# Minibinder mutations against a Bacilli isochorismatase-like protein

The target is an isochorismatase-like domain-containing protein from Bacilli.

Target sequence: MHPTTALIVIDLQNGLNHVGSGLFQLTDILTGVNQRIAEYRNNHLPIIFIQHEDADLVVGSHNWQLFKQLDAQSKDFYIRKTHANSFYQTNLKELLDKLSISELEFCGAQTEYCVDTTIRMAHGLGYSCFMKRGLSTTLNNDFLGAQTIIQHHESLWDRRFLTFI

Starting binder sequence: SMDPLEQELLMDAVAVAVYPQLDSGEEKYSENFIDIMKELAKLSDEEIENLFQIFPDYFDEDIRDFIRKAVEEVRAAQ

In silico complex, binder last:
């Protein structure tokens, strides 16, 4: 793990699991994300939780809150966003600059929305991007099952926008 | 002495800790909530009130009172 790396945990919030059959493999995702969180804590590297807010994810509401199973702590960083791109109209870039971060590891939801958009922006901004395979998730939609959406995006991202670790 | 980024990061961390604590209905404070109240307690009462004014939409008055009480309890325990 490189000393200028941060973990970016995207939108693992209660309200995302209240739609349809819920987020694909959420229990396994939360277990895997907590393993990554533990690795970052052991290496004294920053962990940044991103929380989306909108009419369905009102700040302070149960829906807006992070999943209780996440090992989030007071010393971690928390960034609110209103758009899919975690950098757009947020303090994320300023925070990463203050911490001298050049590498980002991603996990979270939804694979094809906030995760995809944020990865592509981070790559375009010059960050080296990483993900542990299988640590993004999403919902079924009208066209595709969640597993297919995830597999498609991982194939698309691989060695073009990020390196799987 | 905190810059605007540090102020917002602190208040966002407070929001993340306070709302689950309130929703639990538990009288015992979680370790995470205590830790963030200790960070807030490093500020004076005037500085804390200033943060509430800078971020007026973060907490209603009942929640601010909860935070004020928690800060006082953390200070008394030190």
């Amino acid at each position: 793990m490189h000393p200028t790396t941060a973990l970016i945990v995207i939108d693992l919030q209660n309200g995302l699991n209240h739609v349809g059959s819920g987020l694909f493999q959420l229990t396994d995702i939360l277990t895997g994300v907590n393993q990554r969180i533990a690795e970052y804590r052991n290496n004294h590297l920053p962990i940044i939780f991103i929380q989306h807010e909108d009419a369905d994810l009102v700040v302070g509401s149960h829906n807006w809150q992070l999943f209780k199973q996440l090992d989030a702590q007071s010393k971690d960083f928390y960034i609110r966003k209103t758009h899919a791109n975690s950098f757009y109209q947020t303090n994320l870039k300023e925070l990463l600059d203050k911490l001298s971060i050049s590498e980002l590891e991603f996990c979270g939801a939804q694979t094809e929305y906030c995760v995809d958009t944020t990865i592509r922006m981070a790559h375009g901004l010059g960050y080296s991007c990483f993900m542990k395979r299988g640590l993004s998730t999403t919902l079924n939609n009208d066209f595709l099952g969640a597993q297919t959406i995830i597999q498609h995006h991982e194939s698309l991202w691989d060695r073009r926008f990020l390196t799987f670790i | 002495s905190m810059d605007p980024l540090e102020q917002e990061l602190l208040m966002d961390a407070v929001a993340v800790a306070v709302y689950p604590q309130l929703d639990s209905g538990e009288e015992k404070y979680s370790e995470n909530f205590i830790d963030i109240m200790k960070e807030l307690a490093k500020l004076s009462d005037e500085e804390i009130e200033n943060l509430f004014q800078i971020f007026p939409d973060y907490f209603d008055e009942d929640i601010r009172d909860f935070i004020r009480k928690a800060v006082e309890e953390v200070r008394a325990a030190q």

All structures and binding effects described here come from computation, not measurement.

1. Mutant P20I/D35L; predicted target binding is greatly diminished. In the starting binder, Pro20 of helix 1 rests against target Gln65, and Asp35 of helix 2 only grazes target Ser74. The mutant cannot be placed reliably on the target, so its contacts cannot show which hydrophobic replacement does the harm. The starting binder remains the parent sequence.

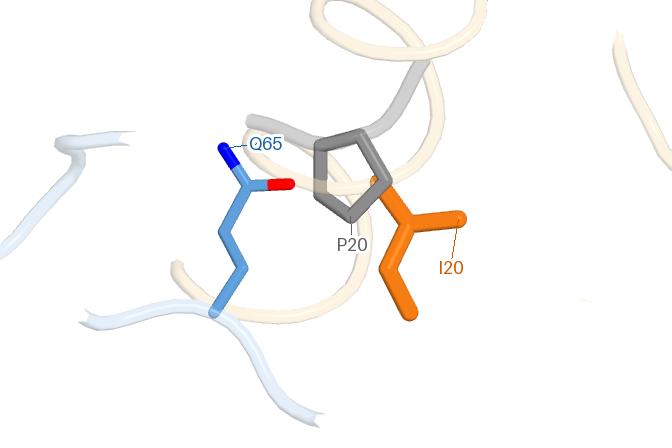
P20I beside target Gln65, with the mutant laid onto the parent's pose, the old side chain in gray, the new one in orange and the target in blue. Only one of the repeated predictions is pictured each time, with dashes for its possible hydrogen bonds; only those that persist from model to model count as bonds in the text.

2. Put simply, L5Y/D12H is predicted to make this binder stick to the target less tightly. On helix 1, Tyr5 keeps leucine's contacts with target Asn91 and Glu94 and adds Leu95 and Lys98. His12 hydrogen-bonds to target Gln51 and the Tyr78 backbone and packs more widely, but gives up aspartate's salt bridge to target Arg80. Binder Glu8 switches from target Asn91 to Arg80, while binder Glu6 and Leu9 lose target Lys98 and Leu95, respectively. The larger rings may gain contacts at their neighbours' expense. Neither is kept.

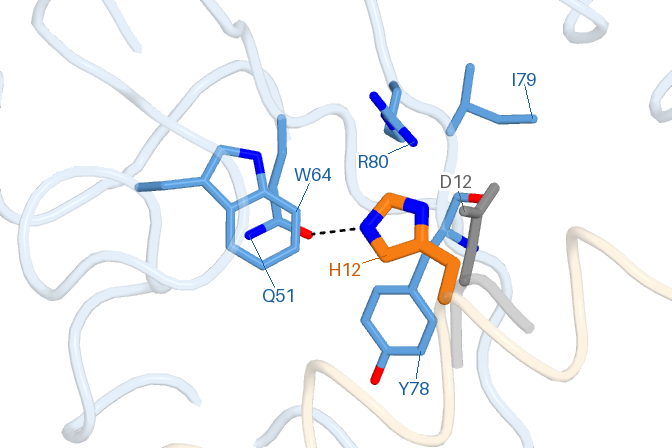
D12H with target Gln51, Trp64, Tyr78, Ile79 and Arg80.

3. In this binder, E8V/Y19T sharply reduces predicted binding. In the parent, Glu8 hydrogen-bonds to target Asn91 and Tyr19 lies against target Gly60; the mutant has no dependable bound model. Valine cannot make that hydrogen bond, threonine has less reach than tyrosine, and both are β-branched, which may weaken helix 1. The parent sequence stays.

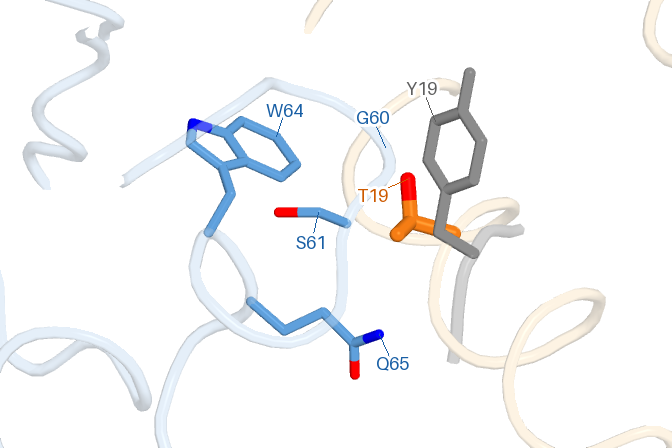
Y19T with target Gly60, Ser61, Trp64 and Gln65.

4. Next to the parent sequence, the D12N/N32D mutant is predicted to bind the target better. Asn12 exchanges the salt bridge to target Arg80 for a hydrogen bond to the target's Tyr78 backbone, and packs against both residues. Its amide can donate a hydrogen bond, as aspartate cannot, which may suit this strand. On helix 2, Asp32 loses asparagine's hydrogen bond to the target's Ser74 backbone and only skims that loop, while binder Leu5 now reaches target Lys98. Neither mutation is tested alone, and both enter the new parent sequence.

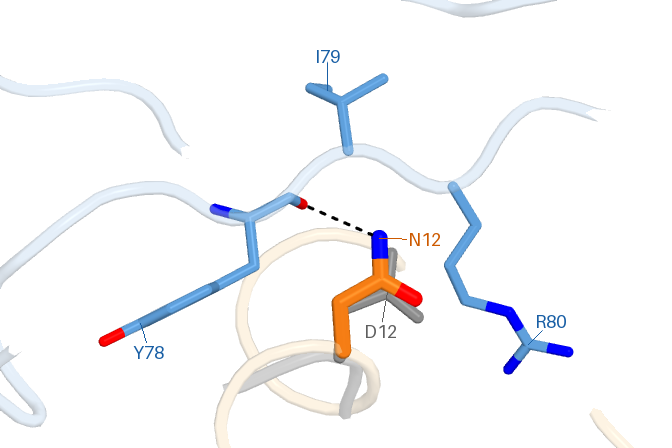
D12N with target Tyr78, Ile79 and Arg80.

5. Mutant L9V/A15N; modelled target binding is much diminished. Binder Leu9 spans target Phe77 and Leu95, whereas the shorter valine reaches only Phe77. Asn15, like the alanine before it, hardly meets target Trp64. Binder Asn12 and Ala13 also lose their packing against target Arg80 and Tyr78, respectively, although binder Asp32 gains backbone hydrogen bonds with target Ser74. An underfilled hydrophobic patch is a plausible cause, and the pair is dropped.

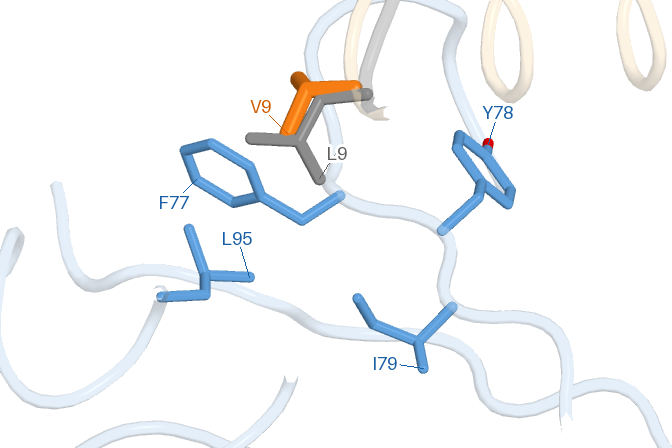
L9V with target Phe77, Tyr78, Ile79 and Leu95.

6. Put simply, L5Q/A15R is expected to make this binder stick far less tightly. The parent's Leu5 sits along the target helix bearing Asn91, Glu94, Leu95 and Lys98, and its Ala15 just brushes target Trp64. No trustworthy placement emerges for the mutant. Lost hydrophobic packing at position 5 or a long, charged side chain at position 15 could be responsible. The parent is retained.

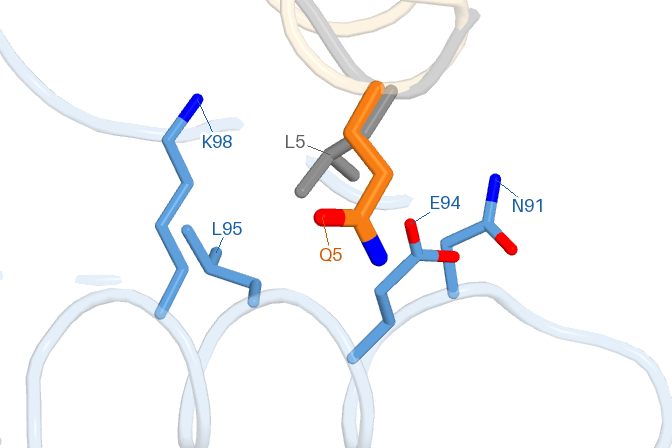
L5Q laid onto the parent's pose, with target Asn91, Glu94, Leu95 and Lys98.

7. In this binder, D3Q/D35N strongly reduces computed binding. Asp3, in the binder's opening loop, forms a salt bridge with target Lys98, whereas neutral Gln3 finds no lasting partner. Binder position 35 stays at the fringe of target Ser74, and binder Tyr58 gains a hydrogen bond to target Arg80. Removing negative charge may contribute, but these small contact changes do not explain so large a drop. Neither mutation is carried forward.

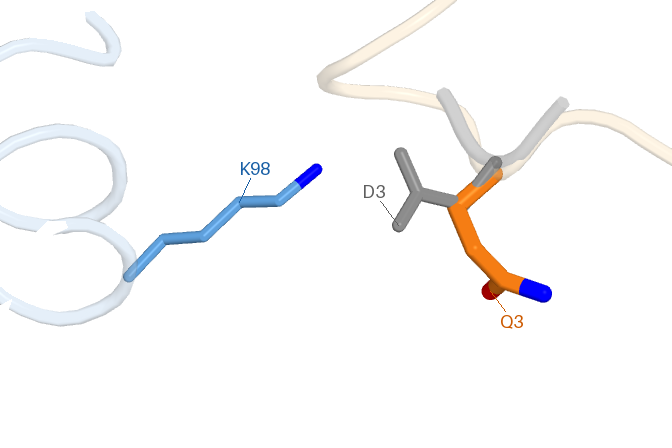
D3Q with target Lys98.

8. Next to the parent sequence, the L43M/Y58R mutant is predicted to bind far worse. Both positions lie in binder loops: Leu43 has no regular contact with the target, while Tyr58 leans on target Arg80. Arginine at position 58 would bring like charges together, but repulsion is only an inference, because the mutant's binding mode is unresolved. The parent stands.

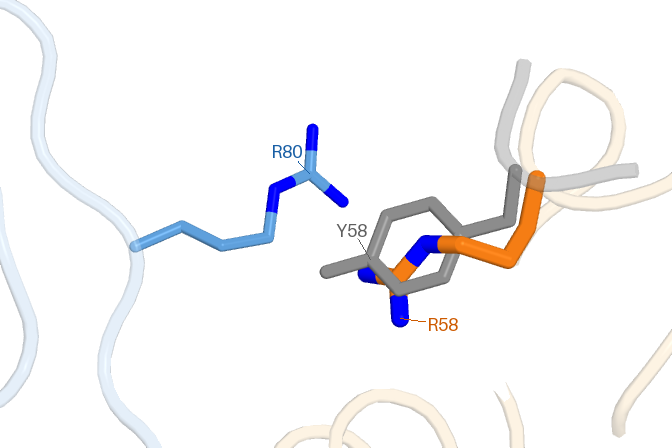
Y58R with target Arg80.

9. Mutant E6I/D23E; predicted target binding is roughly preserved. On helix 1, Ile6 replaces a salt bridge to target Lys98 with packing against the same residue. The longer Glu23 keeps aspartate's hydrogen bond to target Gln65 and adds one to target His62. Binder Asp3 also ends up near the like-charged target Glu94. Gains and losses may cancel, and the parent sequence is unchanged.

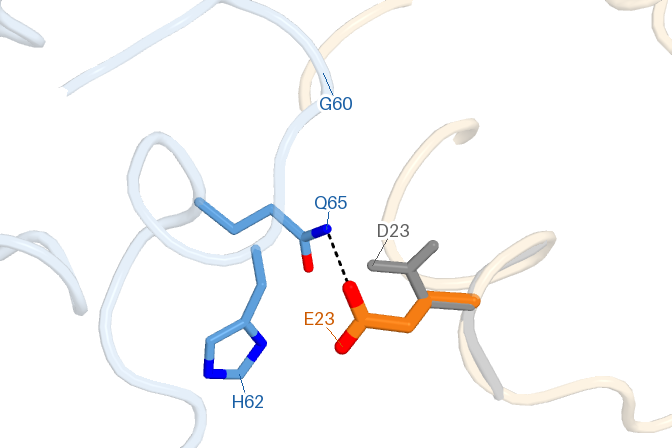
D23E with target Gly60, His62 and Gln65.

10. Put simply, V16M/D32H is predicted to make this binder hold the target much less tightly. Met16 packs against target Tyr78 as valine does, and His32 sits closer to target Gln73 and Ser74 than aspartate does. Binder Asp23 loses its hydrogen bond to target Gln65. The added bulk may shift helix 1, though the contacts do not account for the size of the loss. Both mutations are discarded.

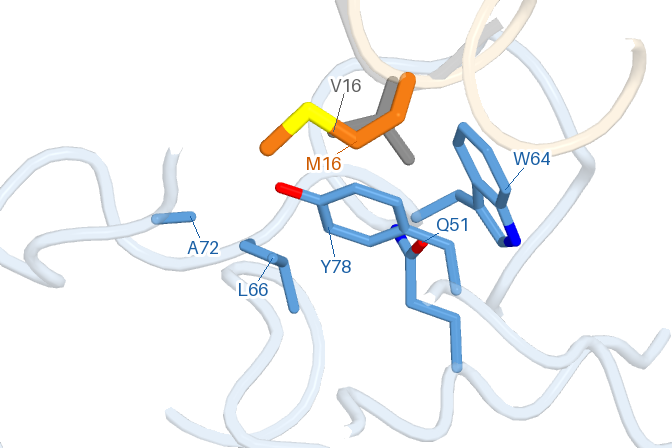
V16M with target Gln51, Trp64, Leu66, Ala72 and Tyr78.

11. In this binder, E8D/P20I greatly reduces modelled binding. The shorter Asp8 still hydrogen-bonds to target Asn91, but Ile20 loses proline's contact with target Gln65 and finds no substitute. Binder Asp23 and Asp3 lose their bonds to target Gln65 and Lys98, respectively, although binder Asp32 engages target Gln73 and Ser74. Both mutants containing Ile20 fare poorly, suggesting that isoleucine is ill suited to this polar loop, though neither isolates it. The parent is kept.

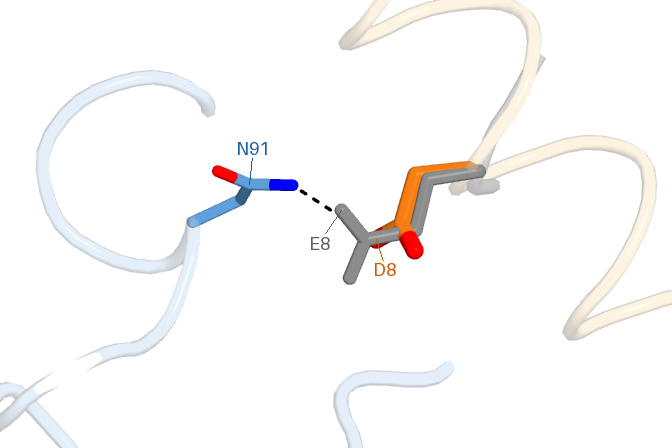
E8D with target Asn91.

12. Next to the parent sequence, the A15F/Y58N mutant is computed to bind far worse. Phe15 covers target Val59, Gly60 and Trp64, largely beyond alanine's reach, and Asn58 hydrogen-bonds to target Arg80 in place of tyrosine's packing. Binder Asp32 again engages target Ser74, but binder Asp3 and Leu5 lose target Lys98, and binder Pro20 loses target Gln65. A large ring in the middle of helix 1 may unseat its ends. The pair is not adopted.

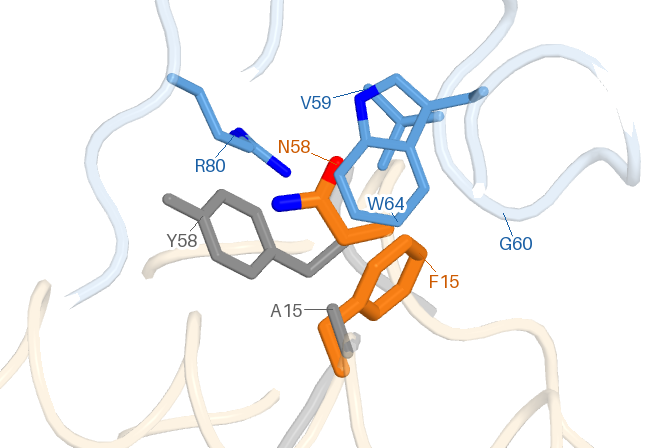
A15F/Y58N with target Val59, Gly60, Trp64 and Arg80.

13. Mutant N12I/Y58N; expected target binding is severely diminished. The binder settles in a different pose. Ile12 lies against target Ile79, Asn91 and Leu95 instead of Tyr78 and Arg80, and Asn58 leaves target Arg80 for faint contact with Ser74, Asp76 and Tyr78. Isoleucine's side chain cannot hydrogen-bond to the target backbone, so the binder may have lost a positioning anchor. The parent sequence stays.

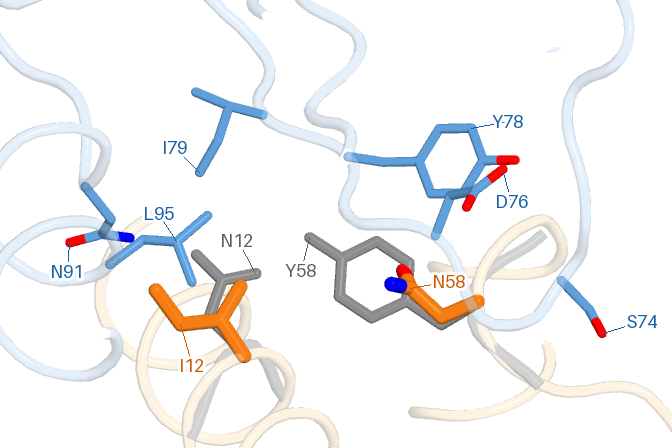
N12I/Y58N with the parent binder laid onto the new pose, showing target Ser74, Asp76, Tyr78, Ile79, Asn91 and Leu95.

14. Put simply, E8S/A15L is predicted to make this binder stick less tightly. Ser8 retains glutamate's hydrogen bond to target Asn91, and Leu15 packs against target Val59 and Trp64, where alanine scarcely reaches. Binder Asn12 gains a hydrogen bond to target Arg80, and binder Tyr58 picks up target Glu53 and Val59. These added contacts leave the decline unexplained. Neither mutation is retained.

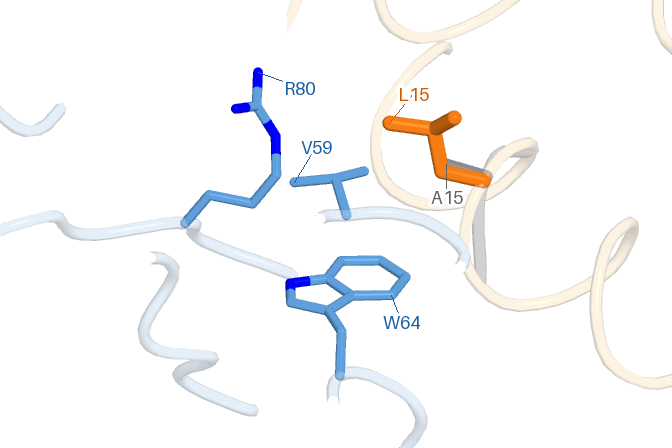
A15L with target Val59, Trp64 and Arg80.

15. In this binder, P20R/Y58D boosts predicted binding. Where proline rests on target Gln65, Arg20 extends to hydrogen-bond with the backbone of target Lys68, Leu70 and Ala72, a loop whose carbonyls probably suit its guanidinium group. Asp58 replaces tyrosine's packing with a salt bridge to target Arg80, which also gains a hydrogen bond from binder Asn12. These gains appear to outweigh the loss of target Lys98 by binder Asp3 and Leu5. The mutations share the credit, and both are carried forward.

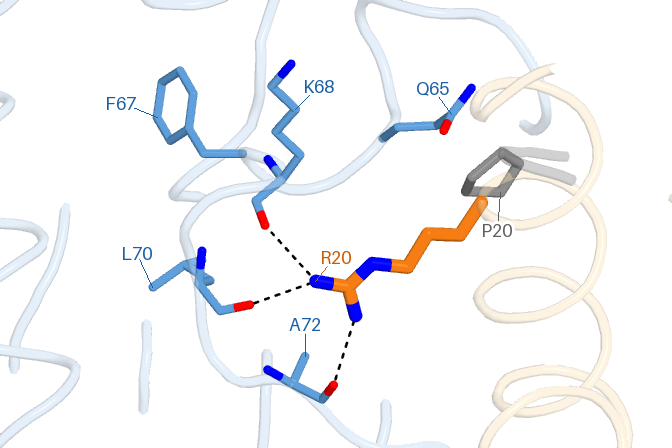
P20R with target Gln65, Phe67, Lys68, Leu70 and Ala72.

The best design overall is D12N/P20R/N32D/Y58D. It is predicted to bind far better than the starting binder, and its interface is modelled with confidence.

Final binder sequence: SMDPLEQELLMNAVAVAVYRQLDSGEEKYSEDFIDIMKELAKLSDEEIENLFQIFPDDFDEDIRDFIRKAVEEVRAAQ

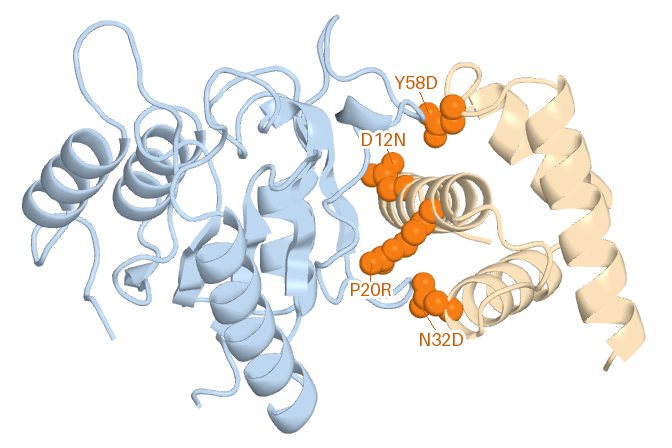
The whole final complex, with the target in pale blue, the binder in pale orange and the side chains that differ from the start as orange spheres.

The predictions favor a binder whose helix 1 carries most of the interface. Its nonpolar face places Leu5 against target Asn91 and Glu94, Leu9 across target Phe77 and Leu95, and the compact Ala13 and Val16 on target Tyr78. Alongside, binder Glu6 pairs with target Lys98, binder Glu8 hydrogen-bonds to target Asn91, and binder Tyr19 covers target Gly60 and Gln65. From helix 2, Asp32 and Ile36 meet target Ser74. The favored polar groups match the target's backbone and charge: an amide at binder position 12 for the Tyr78 backbone, a long hydrogen-bond donor at 20 for the loop from Lys68 to Ala72, and an acid at 58 for Arg80.

The predictions disfavor mutants that shorten binder position 9, enlarge 15 or 16, put isoleucine at 12 or 20, or set a positive charge opposite target Arg80. Because mutations come in pairs, each of these preferences is an inference. Extra contacts alone do not ensure better predicted binding, so a larger side chain is best judged together with what its neighbours lose.